The target is a DUF5615 domain-containing protein from Cyanophyceae, and the binder is a nanobody; residues are numbered sequentially along each chain shown.

Target sequence: MKFLIDEDLSPQAALYLQKELLVDAVSVRDRGLLGADDRQVFKYAFDEDRIIVTANIADFEDFINAYEVHGGIVFIQEGDLLRHEQISVITEAVKTIQTEIKAGRDMLNRVLYISFNGTKWFKNSP
Starting nanobody: QVQLQESGGGLVQAGGSLRLSCAASGNTFRLKAMGWYRQAPGKEREFVAAIFTSDRTIYADSVKGRFTISRDNAKNTVYLQMNSLKPEDTAVYYCASGLGEYWGQGTQVTVSS

Folding the sequences together gives this model.
Amino acid sequence: MKFLIDEDLSPQAALYLQKELLVDAVSVRDRGLLGADDRQVFKYAFDEDRIIVTANIADFEDFINAYEVHGGIVFIQEGDLLRHEQISVITEAVKTIQTEIKAGRDMLNRVLYISFNGTKWFKNSP
Amino acid sequence: QVQLQESGGGLVQAGGSLRLSCAASGNTFRLKAMGWYRQAPGKEREFVAAIFTSDRTIYADSVKGRFTISRDNAKNTVYLQMNSLKPEDTAVYYCASGLGEYWGQGTQVTVSS
Repeated sequence: MKFLIDEDLSPQAALYLQKELLVDAVSVRDRGLLGADDRQVFKYAFDEDRIIVTANIADFEDFINAYEVHGGIVFIQEGDLLRHEQISVITEAVKTIQTEIKAGRDMLNRVLYISFNGTKWFKNSP
Repeated sequence: QVQLQESGGGLVQAGGSLRLSCAASGNTFRLKAMGWYRQAPGKEREFVAAIFTSDRTIYADSVKGRFTISRDNAKNTVYLQMNSLKPEDTAVYYCASGLGEYWGQGTQVTVSS
């Protein structure tokens, strides 16, 4: 499984996932997409088969409805987390997804909503 | 520039099978997710199936278990094997690259009862 860390989150989260969890994760900045609109990020993630990690829920929910298909999205519910808090909640999201995959459930057309305070839940897209 | 051309549509009885093909021109086929969409008369276009560059696949619930998408990168072609066809599968089927950056002209599939 592969991840794309959106520009509203620290690119250090992608580095942490690579180094400490040994997962394929890149940031929007690492792929030359800094300044790209959210639609371009959504399409790029689809073509690369990457799970998007973002705190920008409103824009990406609109794209989920418009396109009907995606490779998975993690929505972090807090928009004001410190870098280490972002890394913590993203790590929990990745571990949650790893458990789902081991149980035979992937992220295709699924959304994980997660908060730093510990709440998390899945939503299937239409 | 990518050009997509579908073939393999036609008339088939309910319970029958068809295989659609979509030939892609251009040198970026291997870098793109590919998909099939369909539009019945008077309805909005709907997603049918997609295949990622990783060869992972996703299906609309209405076709899951009956349709199979595949790709042949050597031929720059994507396929849709349609089994156990139902009258509600009647539609124009479109091949698309990515999330609809390029579209084919469509091929008619008609399933008679």

Structures and binding effects alike are computed estimates, not measurements, and no experiment has yet tested them.

The first design makes two changes in CDR2 of the starting nanobody, F52A and I58T. F52 packs on the target's F46, D49 and L108, while I58 packs on V69, L108 and N109. In terms of binding, the pair is predicted to be a large step backward from the running best, which stays as the starting nanobody. The model finds no reliable placement for the variant, so its new contacts cannot be read. Both changes remove nonpolar surface that the target's F46, V69 and L108 probably favor.

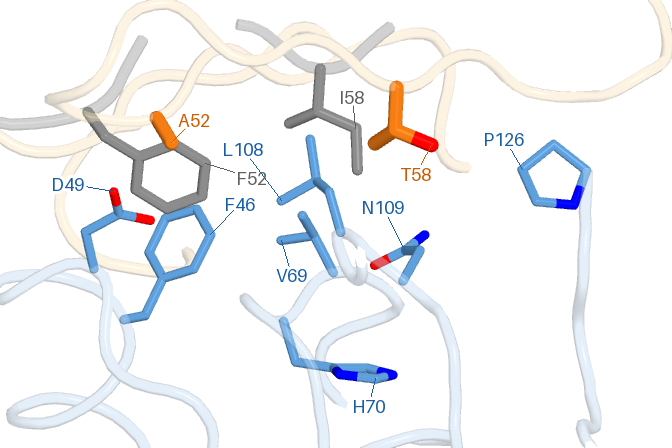
Close-up of F52A and I58T, old side chains gray and new ones orange, with the target's F46, D49, V69, H70, L108, N109 and P126 in blue. Dashes in these pictures mark polar contacts in a single prediction; the text counts only contacts that most of the models share.

The next design changes position 58 alone: I58Y. The isoleucine lies against the target's V69, L108 and N109. The change is predicted to weaken binding to the target, and the starting nanobody remains the running best. Yet Y58 keeps all three contacts and adds a hydrogen bond to N109, while the binder's R56 gains packing on D49. The listed contacts do not explain the loss.

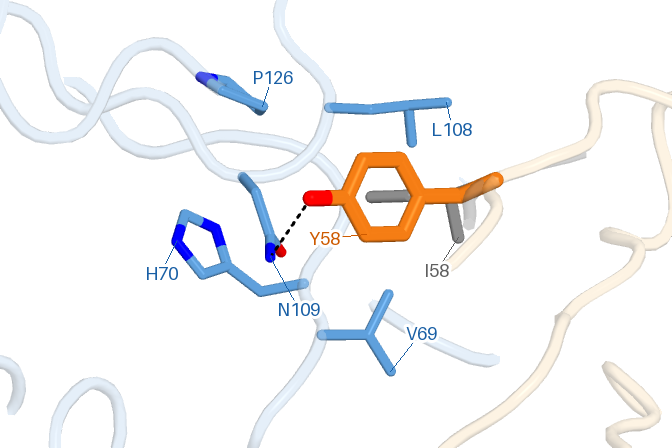
Close-up of I58Y, with the target's V69, H70, L108, N109 and P126.

Another design, again from the starting nanobody, pairs F52L in CDR2 with G98S in CDR3. F52 packs on the target's F46, D49 and L108; G98 only grazes F46 and D47. With both changes, the overall complex seems more tightly bound in the model, and this design becomes the running best. L52 keeps F46 and D49 but gives up L108, while S98 forms a hydrogen bond to D47. Elsewhere, the side chain of the binder's Y37 gains a hydrogen bond to the backbone of Y67, and I58 trades N109 for F46. K32 keeps its salt bridge with D47 but no longer packs on it. A smaller nonpolar side chain at 52 and a polar one at 98 plausibly suit these neighbors, but the two effects are not separated.

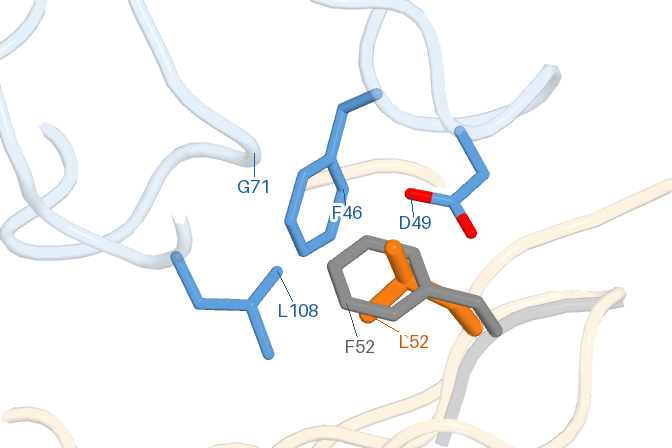
Close-up of F52L, with the target's F46, D49, G71 and L108.

On this new background, L99D and E101Q alter CDR3. L99 sits in a largely aromatic patch of the target, against F42, K43, F46 and Y67, whereas E101 makes only marginal contact with K43. Predicted binding under the pair is severely impaired, so the running best is unchanged. No dependable pose emerges. A charged aspartate is probably a poor replacement for leucine beside three aromatic rings, although the share owed to E101Q is unknown.

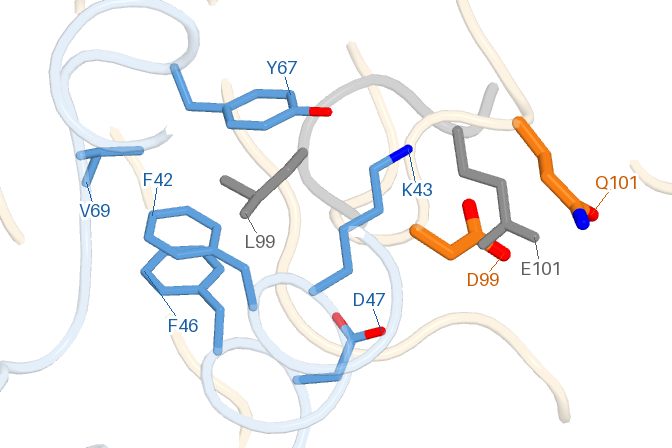
Close-up of L99D and E101Q, the variant laid onto the earlier design's pose, with the target's F42, K43, F46, D47, Y67 and V69.

I58P returns to the end of CDR2, where I58 now packs on the target's F46, V69 and L108. With this change, the binder likely ranks alongside the running best, which is kept. P58 holds V69 and L108 but loses F46, while the binder's R56 gains packing on D49. Proline is still nonpolar, which may be enough to suit V69 and L108.

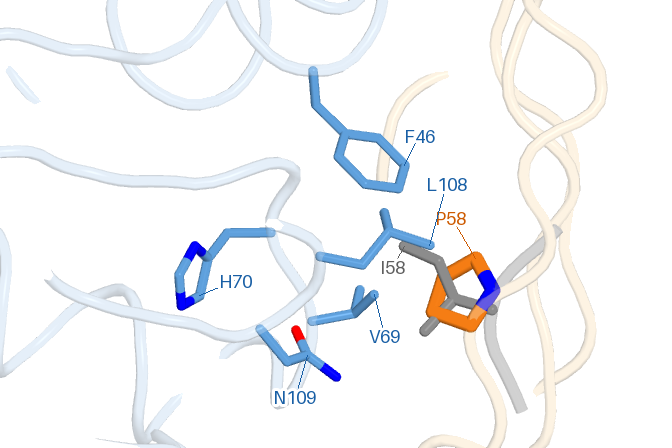
Close-up of I58P, with the target's F46, V69, H70, L108 and N109.

The following design enlarges two side chains, with A33Y in CDR1 and L99F in CDR3. A33 packs on the target's F46 and makes a hydrogen bond through its own backbone to D47; L99 fills the patch formed by F42, K43, F46 and Y67. In terms of binding, the pair is predicted to be a step backward, and the running best stands. The binder shifts on the target. Y33 reaches F46 and V69 but loses the bond to D47, and F99 spreads over R39, K43, F46, F63, Y67 and V69 while leaving F42. K32's salt bridge with D47 and the F47 backbone's bond to E68 also disappear. The added bulk probably forces this shift, though which residue drives it is unclear.

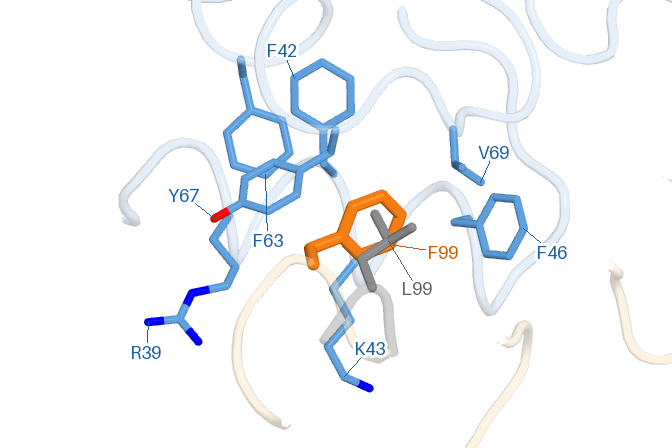
Close-up of L99F, with the target's R39, F42, K43, F46, F63, Y67 and V69.

S54R in CDR2 comes together with E101M in CDR3. S54 hydrogen-bonds to the target's D49, and E101 barely reaches K43. The pair is predicted to weaken binding to the target greatly, so it is not carried forward. R54 finds no lasting contact, despite a charge opposite to that of D49, and M101 does no more than E101 did. The binder's K32 and T53 also lose their bonds to D47, and I58 loses F46. Loss of the small serine's hydrogen bond is a likely contributor, but the changes are not separated.

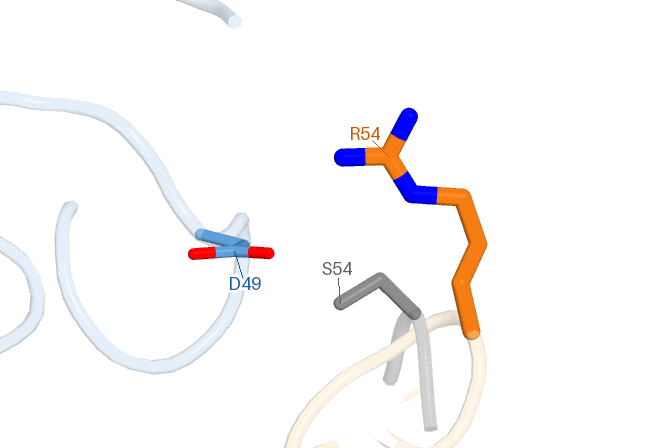
Close-up of S54R, with the target's D49.

L31Y tests a CDR1 position at the edge of the interface, where L31 comes only marginally near the target's D47. With this change, the overall complex seems just as tightly bound in the model, and the running best is retained. Y31 has the same slight contact with D47. A side chain so little involved probably has little influence on binding.

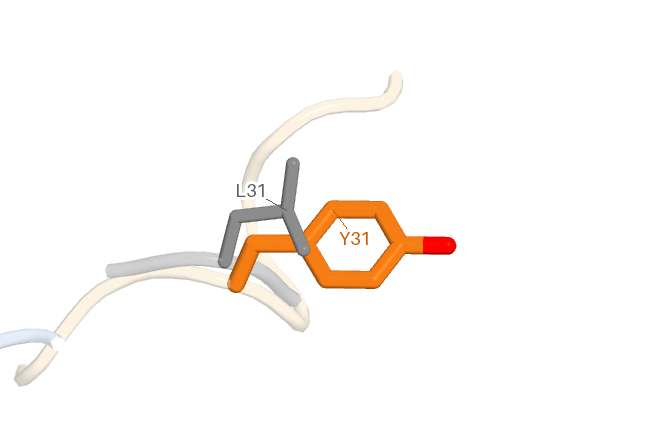
Close-up of L31Y, where no target residue lies close enough to be drawn.

Two further changes are K32R in CDR1 and G100Q in CDR3. K32 forms a salt bridge with the target's D47; G100 makes slight contact with K43. Predicted binding to the target is impaired, and the running best does not change. R32 keeps the positive charge but makes only a glancing contact with D47, while Q100 gains packing on Y67. Losing the salt bridge may outweigh that new contact, though the pair cannot show which change matters more.

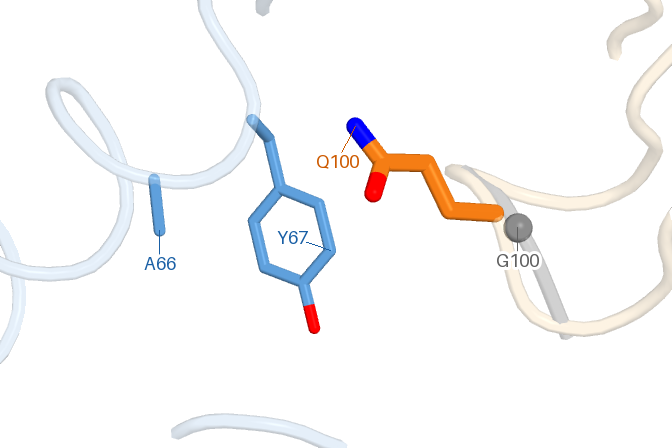
Close-up of G100Q, with the target's A66 and Y67.

R56Y now joins I58P in CDR2. R56 makes salt bridges with the target's D49 and D106 and packs on L108, while I58 packs on F46, V69 and L108. With both changes, the binder likely ranks far below the running best, which remains in place. The model gives no trustworthy placement. Since I58P alone is predicted to be neutral, R56Y appears to be the damaging addition, plausibly because tyrosine lacks the positive charge that suits two aspartates.

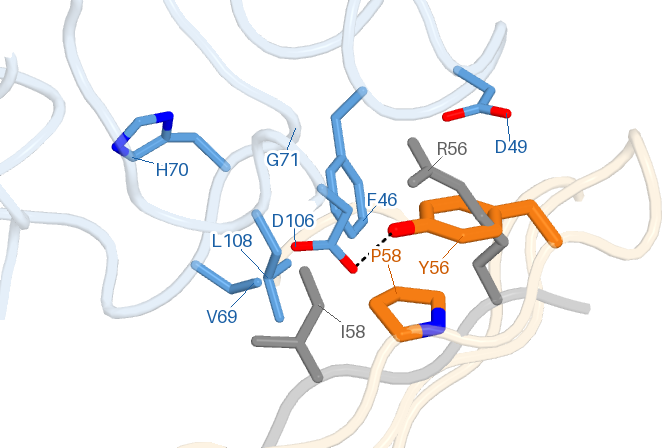
Close-up of R56Y and I58P, with the target's F46, D49, V69, H70, G71, D106 and L108.

L99G isolates the CDR3 position that packs on the target's F42, K43, F46 and Y67. In terms of binding, it is predicted to be a large step backward from the running best, which is kept. The modeled pose is too uncertain to read. Glycine has no side chain to cover the aromatic patch, the likely reason for the loss.

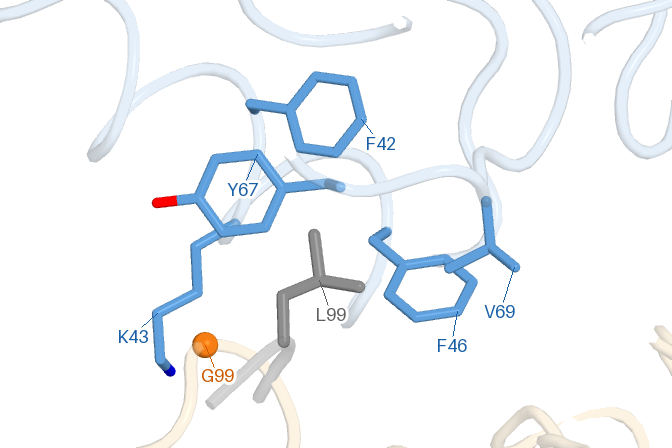
Close-up of L99G, with the target's F42, K43, F46, Y67 and V69.

L52D in CDR2 is combined with E101D in CDR3. L52 packs on the target's F46 and D49; E101 has only a faint contact with K43. Together the changes are predicted to weaken binding to the target greatly, and the design is set aside. Again no firm placement results. D52 would bring a negative charge toward D49 and a polar group toward F46, a likely mismatch, whereas E101D preserves charge. Even so, the two are not tested apart.

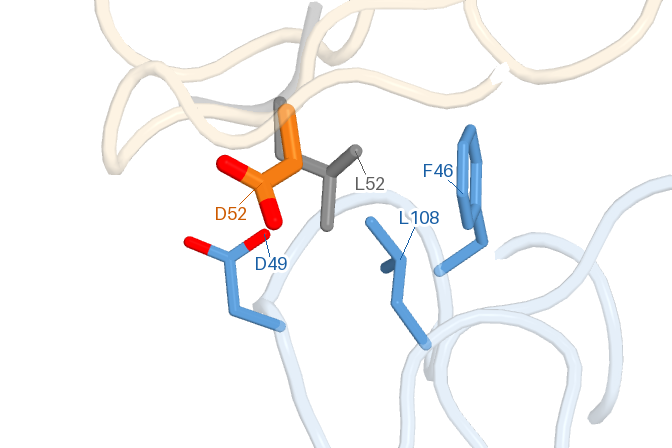
Close-up of L52D, with the target's F46, D49 and L108.

L52T and I58L both fall in CDR2. L52 rests against the target's F46 and D49, and I58 against F46, V69 and L108. With the pair, the overall complex seems more loosely bound in the model, leaving the running best as it was. T52 keeps only F46; L58 keeps V69 and L108 and swaps F46 for N109. The binder's K32, Y37 and F47 lose their polar contacts with D47, Y67 and E68 respectively. Threonine's smaller nonpolar surface may contribute, but the blame cannot be divided.

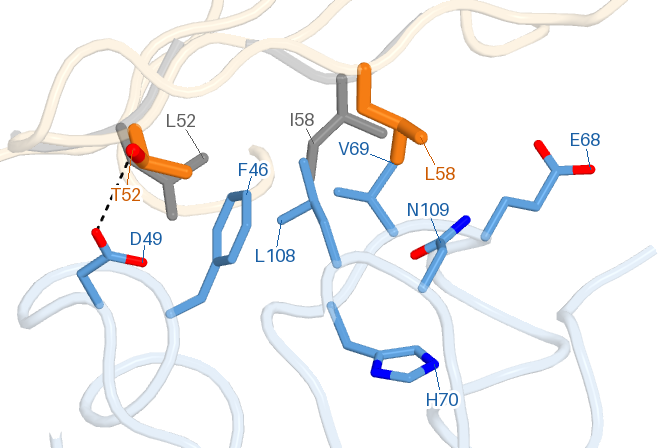
Close-up of L52T and I58L, with the target's F46, D49, E68, V69, H70, L108 and N109.

S54D examines CDR2 position 54 by itself, where serine hydrogen-bonds to the target's D49. Predicted binding to the target is severely impaired, and the running best holds. D54 makes no steady contact, and the binder's K32, A33 and F47 lose their polar links to D47 or E68. K32 and I58 gain packing on F46 and N109, respectively. Like charges on D54 and D49 probably repel, and the serine's hydrogen bond is gone.

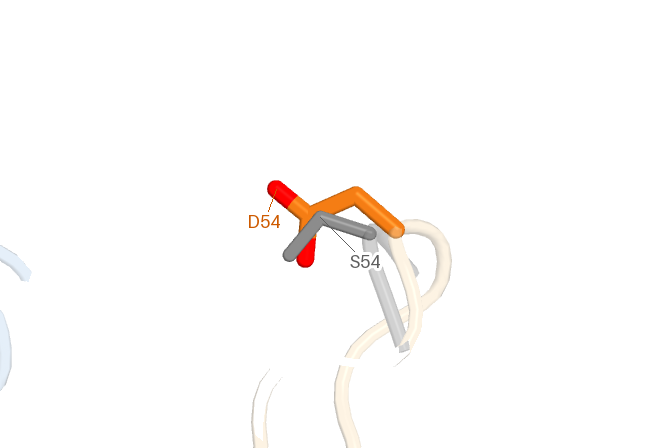
Close-up of S54D, the old binder laid onto the new pose, where no target residue lies close enough to be drawn.

L52T appears again, now with S54G. L52 packs on the target's F46 and D49, and S54 hydrogen-bonds to D49. With these changes, the binder likely ranks far below the running best, which is retained. T52 keeps both contacts and adds a hydrogen bond to D49, but G54 hardly meets that residue. The bonds from Y37 to Y67 and F47 to E68 are lost as well. Glycine cannot replace the serine side chain's hydrogen bond, a plausible part of the loss.

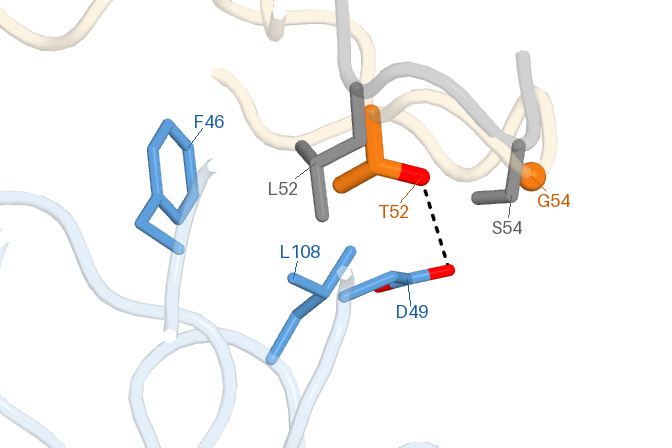
Close-up of L52T and S54G, with the target's F46, D49 and L108.

R56K exchanges one positively charged CDR2 residue for another. R56 forms salt bridges with the target's D49 and D106 and packs on L108. In terms of binding, the change is predicted to be an improvement over the running best, and it is carried forward. K56 keeps the salt bridge with D49 and the packing on L108, adds packing on D49, and gives up D106. Retaining the positive charge fits the acidic surroundings, but the contacts do not show why lysine should surpass arginine.

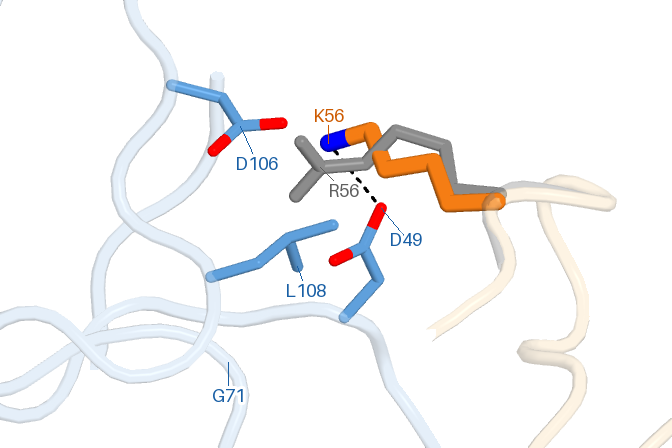
Close-up of R56K, with the target's D49, G71, D106 and L108.

This last design is the overall best, predicted to bind far better than the starting nanobody. It carries F52L, R56K and G98S.

Final nanobody: QVQLQESGGGLVQAGGSLRLSCAASGNTFRLKAMGWYRQAPGKEREFVAAILTSDKTIYADSVKGRFTISRDNAKNTVYLQMNSLKPEDTAVYYCASSLGEYWGQGTQVTVSS

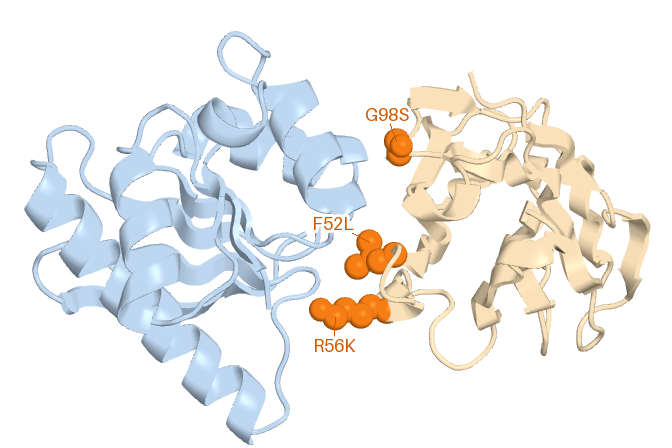
The whole final complex, target pale blue and binder pale orange, with the side chains that differ from the start shown as orange spheres.

For this target, the predictions favor a nonpolar center ringed by well-placed polar contacts. Binder position 99 carries much of that center: leucine suits the patch of F42, K43, F46 and Y67, and glycine there is strongly disfavored. Aspartate and phenylalanine also accompany losses, but only alongside other changes. Position 52 favors leucine against F46 and D49; alanine, threonine and aspartate all appear in weaker combinations. Position 58 favors a compact nonpolar residue facing V69 and L108. Isoleucine and proline are predicted to be equivalent, while tyrosine is worse despite an extra hydrogen bond.

Around this center, the target's acidic residues call for precision. Position 54 favors a small serine that hydrogen-bonds to D49; aspartate alone is strongly disfavored, and arginine and glycine fare badly in pairs. Position 56 favors a positive charge near D49, with lysine predicted to be better than arginine. Serine at 98 can hydrogen-bond to D47, though its benefit is not separated from that of L52. A33 and T53 also bond to D47, while Y37 and F47 reach Y67 and E68; these links are worth preserving. K32 is less certain, since its salt bridge with D47 is absent from the final interface. The changes to avoid are those that strip nonpolar surface from the center, place a negative charge near D49, or add bulk that may shift the binder, even when they promise a new contact.